# Mutating a minibinder against 3-oxoacyl-ACP reductase

The target is bacterial 3-oxoacyl-ACP reductase: MWDAATRLLLTSVVELTRAVLPGMKERGWGRILNITSISVKQPVDNLMLSNSLRAAVTGMARTLATEVAPFGITVNNILPGYTRTARVENLAQAIATRDGIAPAEAQARWENEIPMRRLGEPREFGALAAFLCSERASYITATSIPVDGGWIKGLL

The starting binder is: MTEDEFLERLEEKITEAVADFFDSDDNRPPIIVVKQDDDKRYVVVVFLGGGSKPKRWTVEDLEE

Modelled complex:
Amino acid sequence: MWDAATRLLLTSVVELTRAVLPGMKERGWGRILNITSISVKQPVDNLMLSNSLRAAVTGMARTLATEVAPFGITVNNILPGYTRTARVENLAQAIATRDGIAPAEAQARWENEIPMRRLGEPREFGALAAFLCSERASYITATSIPVDGGWIKGLL
Amino acid sequence: MTEDEFLERLEEKITEAVADFFDSDDNRPPIIVVKQDDDKRYVVVVFLGGGSKPKRWTVEDLEE
């Protein structure tokens, strides 16, 4: 269980990063963006392996960002929250069926936990990702930025 | 292409790729890498982890 999860969630990230770094260093420019989850800052129940291994990716990214910054390479993490996707819609439908309520009512349970009172849209995540990968983000590195409508309650 | 046009195109492509990530049940962490090729063109690569074939775009693909 742990061996397979480590290979999938952590080792694969290390190997992909190793593959791209030499070319970026040679050119003196690069952008690496890891997509993790709000669960790295505020763990979600019943996701022991995912919570643990995504935190490891976050730690690796922080150290890597420092090491590669002199080469003009930035390394950042984005932490998506509850986002309107087919998966979330299917989950809301399953909850609605289980509990005998409308799918919209099942979705409202998540929305009530979010300060903005709605799910995010994929484009709202995409806008930040595009910016962080652009020339305009040249001084932004070693960050972990939630796109979660305020869901994370921690101060930092 | 202007930087604003580049950002709009990149946003569209990343948004499409990220939708596939949110639909995954295996919790694979996607990585987005932007680098320059030998002709100093930007190349966007999205890795969907776990052996998935990466999605790749060049600046020409973003310009339409």

Binding has not been measured; every structure and outcome here is a computed prediction.

## D4N/E11P

The binder's helical Asp4 and Glu11 form salt bridges with target Arg136 and Arg123, respectively. What do asparagine and proline do in their place?

The pair is predicted to weaken binding, and the model finds no reliable placement for the binder. Lost charge pairing and a proline-distorted helix are both plausible causes. The starting design remains the reference, the best so far.

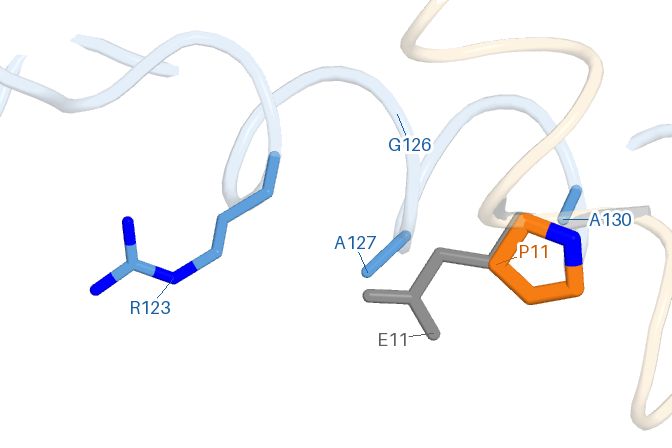
E11P, with the old side chain gray, the new one orange, and target Arg123, Gly126, Ala127 and Ala130 blue. These views use one predicted model apiece and draw its polar contacts as dashes; the text counts only contacts that most of the models share.

## G50A

Binder Gly50, in a loop, grazes target Leu8 and Ser12. Does adding a methyl group matter?

It is predicted to boost binding greatly, and G50A joins the reference. Ala50 has no lasting target contact, so the contacts leave this gain unexplained.

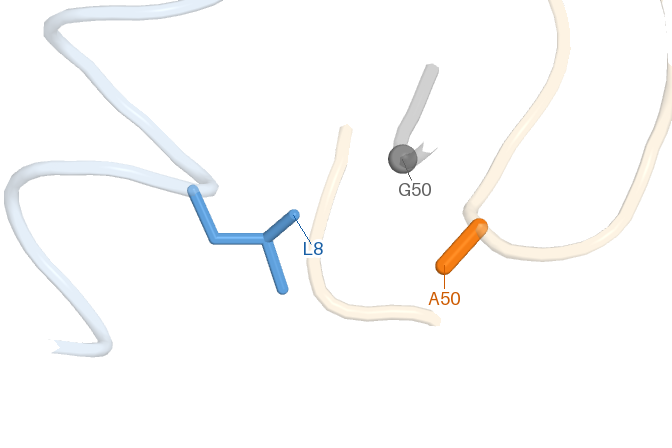
G50A with target Leu8.

## P29L/I31Q

Binder loop residue Pro29 touches target Leu9, while strand residue Ile31 meets target Val13 and Leu16. How do leucine and glutamine compare?

Together they are predicted to strengthen binding, and both are kept. Leu29 nestles among target Val13, Asn34, Ile35, Arg54 and Val57; Gln31 hydrogen-bonds to target Thr17 and Asn34. Fuller packing and satisfied polar groups may both contribute.

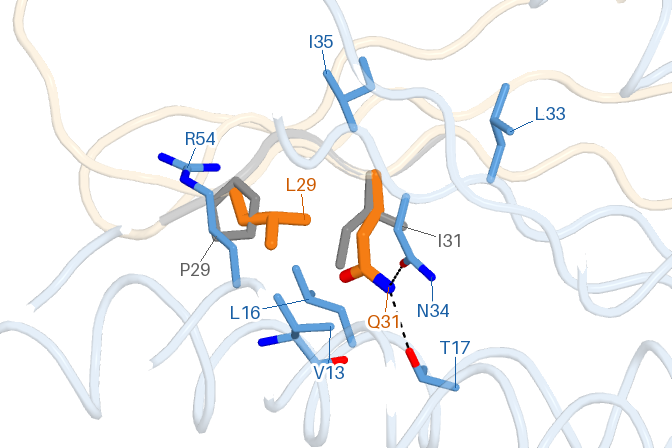
P29L/I31Q with target Val13, Thr17, Asn34, Ile35 and Arg54.

## R28E/R41Y

Binder Arg28 touches target Leu8, and its backbone hydrogen-bonds to target Arg54; binder Arg41 has no regular partner. What follows from glutamate and tyrosine here?

By the model, this design is far less likely to bind. Glu28 forms a salt bridge with target Arg54 and Tyr41 reaches target Trp29 and Glu135, but binder Leu29 loses some packing, perhaps reflecting a disturbed loop.

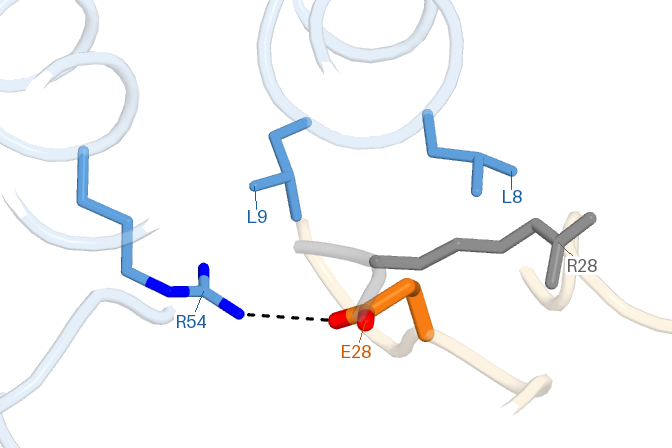
R28E with target Leu8, Leu9 and Arg54.

## E3R/F22M

Binder Glu3 pairs with target Arg136, and binder Phe22 rests against target Pro80, Thr85 and Phe125. What if they become arginine and methionine?

This step is predicted to diminish binding. Met22 still reaches target Pro80 and Phe125, while Arg3 only skims Arg136. Charge repulsion or the missing aromatic ring could be responsible.

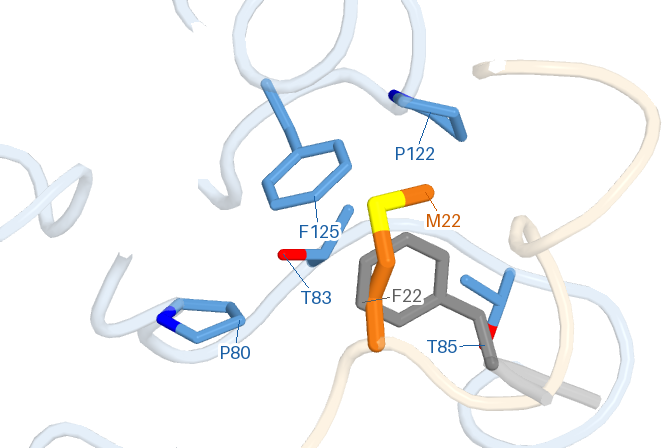
F22M with target Pro80, Thr83, Pro122 and Phe125.

## E11A/L29V

Binder Glu11 pairs with target Arg123, and binder Leu29 fills the site around target Asn34 and Ile35. What does shortening both do?

The mutations are predicted to weaken binding. Ala11 cannot form the salt bridge and Val29 no longer reaches Asn34 or Ile35; either loss may matter.

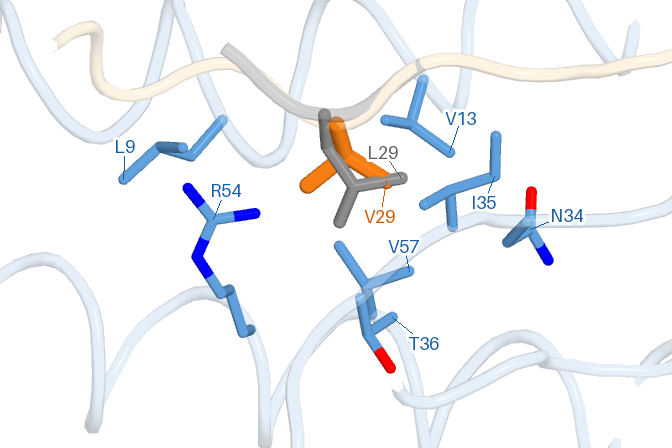
L29V with target Val13, Asn34, Ile35 and Val57.

## L7F/V33Y

Binder Leu7 lies against target Ala130 and Arg136, and binder Val33 against target Val20 and Met24. How do aromatic replacements fare?

Binding becomes less likely, by the model. Phe7 shifts to target Cys133 and Ser134, and Tyr33 adds packing and hydrogen bonds at target Thr17. Despite these contacts, the added bulk may unsettle the fit.

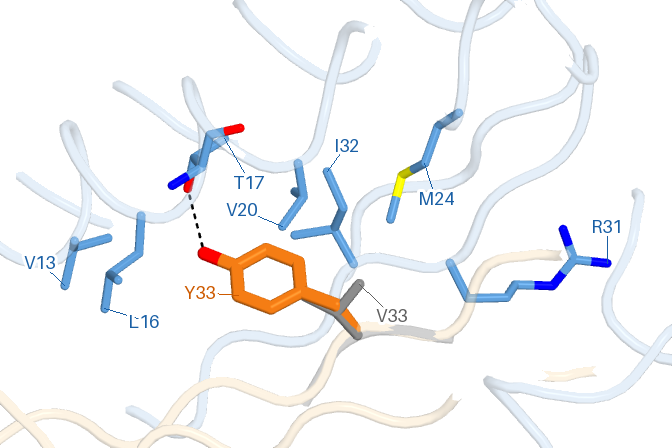
V33Y with target Leu16, Thr17, Val20 and Met24.

## F6V/F22Q

Binder Phe6 touches target Ser134, and binder Phe22 sits by target Pro80 and Phe125. What happens with valine and glutamine?

The exchange is predicted to diminish binding. Val6 makes no steady contact, and Gln22 leaves Pro80 and Phe125, hydrogen-bonding to target Thr85. Lost ring packing is a likely cost.

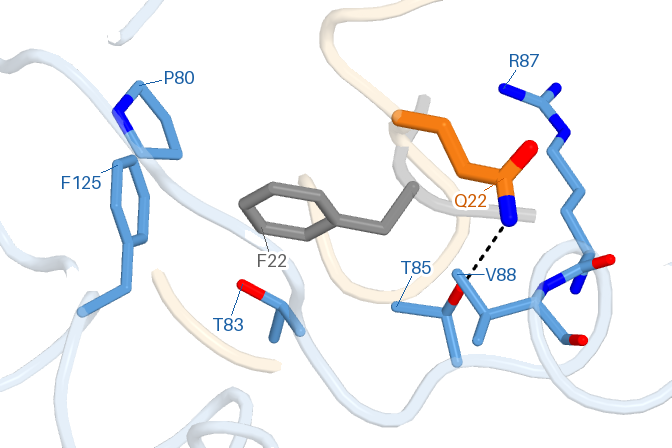
F22Q with target Pro80, Thr85, Arg87 and Phe125.

## V34T/Y42L

Binder Val34 contacts target Trp29 and Cys133; binder Tyr42 also meets Trp29 and hydrogen-bonds to target Glu135. How do threonine and leucine perform?

They are predicted to weaken binding. Thr34 adds a hydrogen bond to the Cys133 backbone, but Leu42 loses Glu135. That loss, or partly burying a hydroxyl, could account for it.

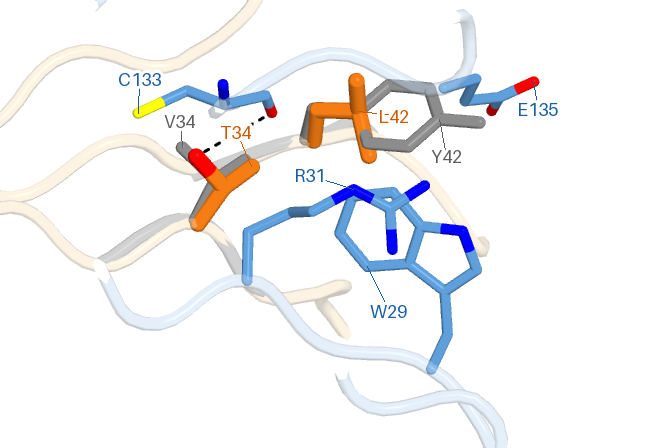
V34T/Y42L with target Trp29, Arg31, Cys133 and Glu135.

## F6Q/R28M

Binder Phe6 meets target Ser134, and binder Arg28 meets target Leu8 and Arg54. What is the effect of glutamine and methionine?

This step is predicted to diminish binding sharply. Gln6 loses steady contact, and Met28 retains only the backbone hydrogen bond to Arg54. Their shares of the loss cannot be separated.

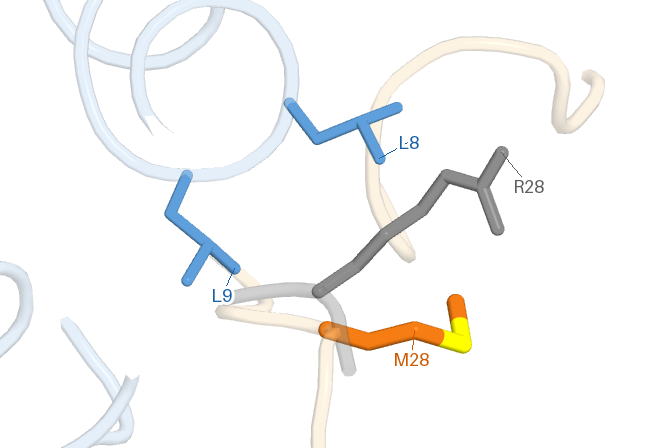
R28M with target Leu8 and Leu9.

## V18L/D25P

Val18, on the binder's helix, touches target Phe125, and Asp25, in the following loop, brushes target Arg87. What do leucine and proline bring?

By the model, the design is more likely to bind, and it becomes the reference. Binder Leu18 keeps Phe125 and, along with binder Phe21, now reaches target Ile35; Pro25 still only brushes Arg87. Better hydrophobic filling or a stiffer loop may help.

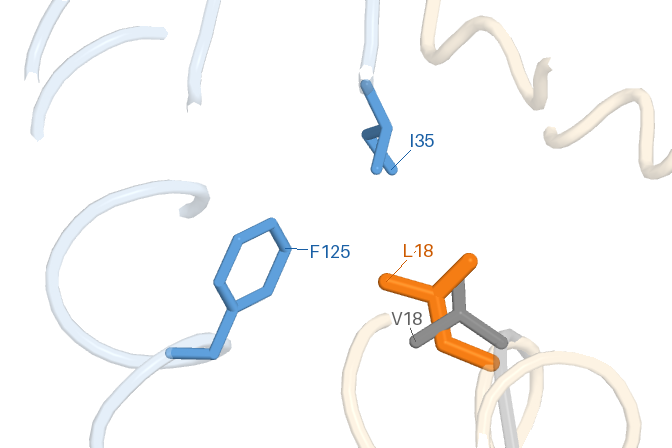
V18L with target Ile35 and Phe125.

## Q36K/P54K

Binder Gln36 leans on target Trp29, while binder Pro54 has no consistent target contact. What if both become lysine?

The pair is predicted to weaken binding. Lys36 keeps Trp29 and gains a salt bridge with target Glu135, and Lys54 stays unengaged, so their contacts do not explain the outcome.

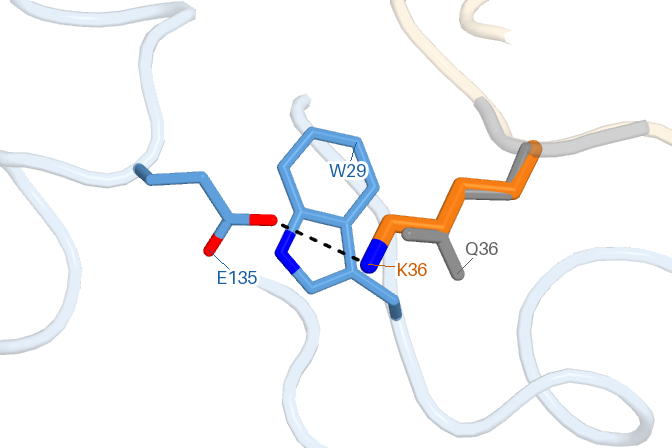
Q36K with target Trp29 and Glu135.

## E3D/R28E

Binder Glu3 packs and pairs with target Arg136, and the backbone of binder Arg28 bonds to target Arg54. How does the design fare with aspartate and glutamate?

It is much less likely to bind, by the model. Asp3 loses packing but keeps the salt bridge, and Glu28 keeps the backbone bond. These small changes hardly explain so large a drop.

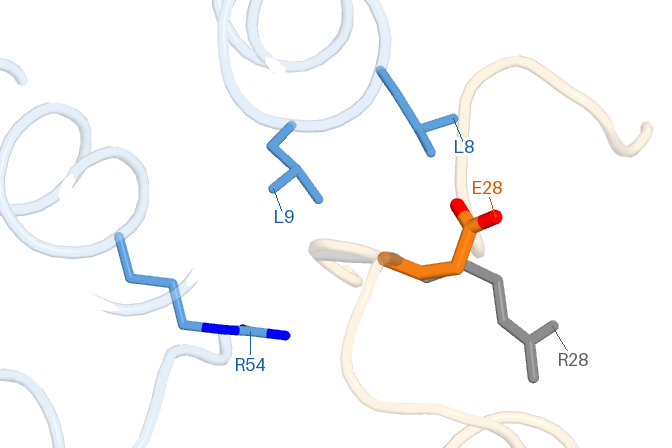
R28E with target Leu8, Leu9 and Arg54.

## V34M

Binder Val34 sits among target Trp29, Arg31 and Cys133. Does a longer side chain make a difference?

Predicted binding is essentially unchanged, and the reference keeps valine. Met34 has the same partners and the same backbone bond to Arg31, suggesting some tolerance of size.

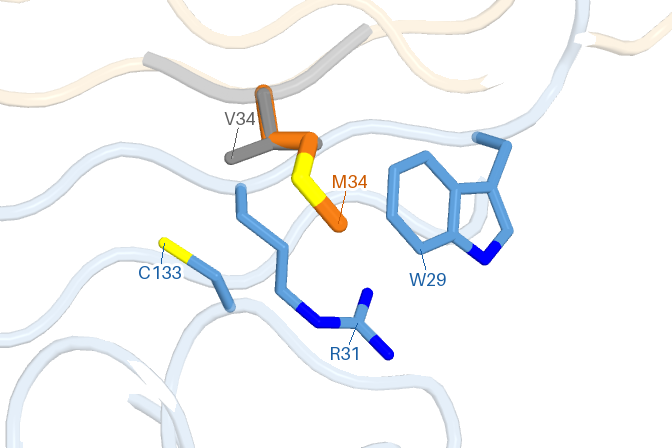
V34M with target Trp29, Arg31 and Cys133.

## R28E

Binder Arg28 holds target Arg54 through a backbone hydrogen bond. What does glutamate do on its own?

This mutation alone is predicted to weaken binding severely. The bond survives, but binder Leu29 loses target Asn34 and Ile35, and binder Phe22 loses target Pro80. Since the design with neutral Met28 also suffers, arginine may support the loop's shape, though the contacts do not show how.

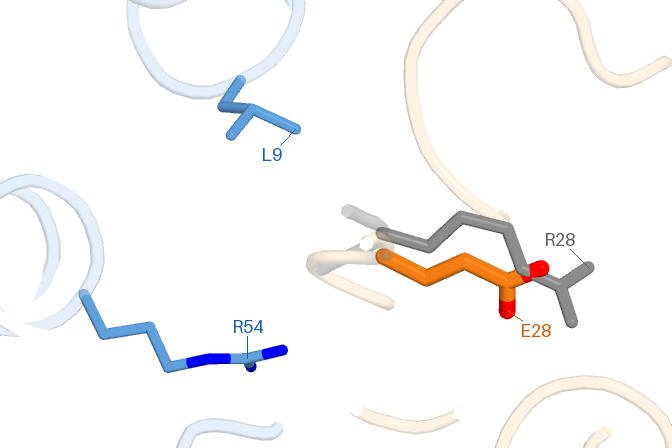
R28E with target Leu9 and Arg54.

## Q31I/D37K

Binder Gln31 hydrogen-bonds to target Thr17 and Asn34, and the backbone of binder Asp37 to target Arg27. What comes of isoleucine and lysine?

They are predicted to diminish binding greatly. Ile31 touches only target Leu16, Lys37 has no stable partner, and binder Leu29 loses much of its packing. The missing hydrogen bonds probably matter, though neither mutation is tested alone.

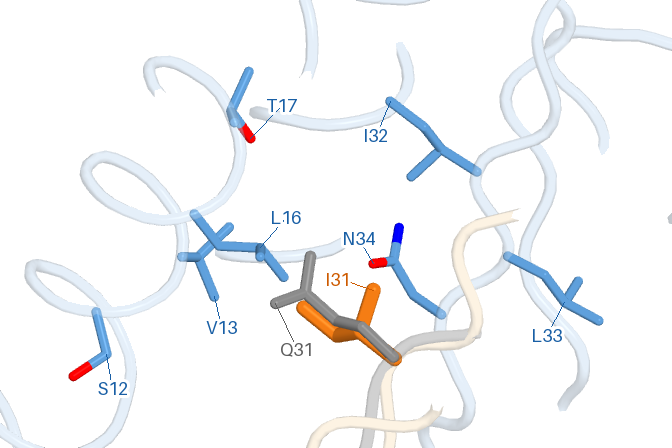
Q31I with target Val13, Leu16, Thr17 and Asn34.

## What the target wants

The best design carries G50A/P29L/I31Q/V18L/D25P. By the model, it is far more likely to bind than the starting design, and its interface is predicted with confidence.

Its sequence is: MTEDEFLERLEEKITEALADFFDSPDNRLPQIVVKQDDDKRYVVVVFLGAGSKPKRWTVEDLEE

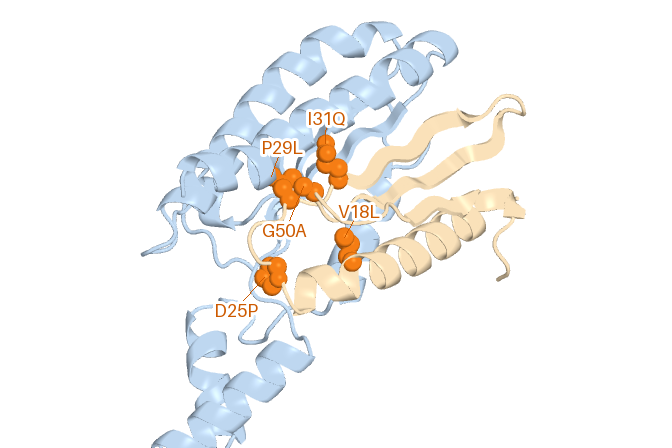
The final complex, with the target pale blue, the binder pale orange and mutated side chains as orange spheres.

The predictions favor a binder whose backbone at Pro30, Ile32 and Val34 pairs with the target strand from Arg31 to Ile35. Alongside it, they favor hydrophobic Leu18, Phe22 and Leu29 covering the surface around target Ile35 and Phe125, and polar Gln31 facing target Thr17 and Asn34. Acidic binder residues 3, 4 and 11 complement target Arg136 and Arg123, while binder Tyr42 engages target Trp29 and Glu135. Most of these preferences rest on paired mutations; single mutations support Ala50 and Arg28, and allow valine or methionine at binder position 34.

The predictions most clearly disfavor glutamate at binder position 28. Less certainly, they argue against proline within the helix, removing its acidic or aromatic side chains, and placing aromatics at binder positions 7 and 33. An added salt bridge or hydrogen bond does not guarantee stronger predicted binding.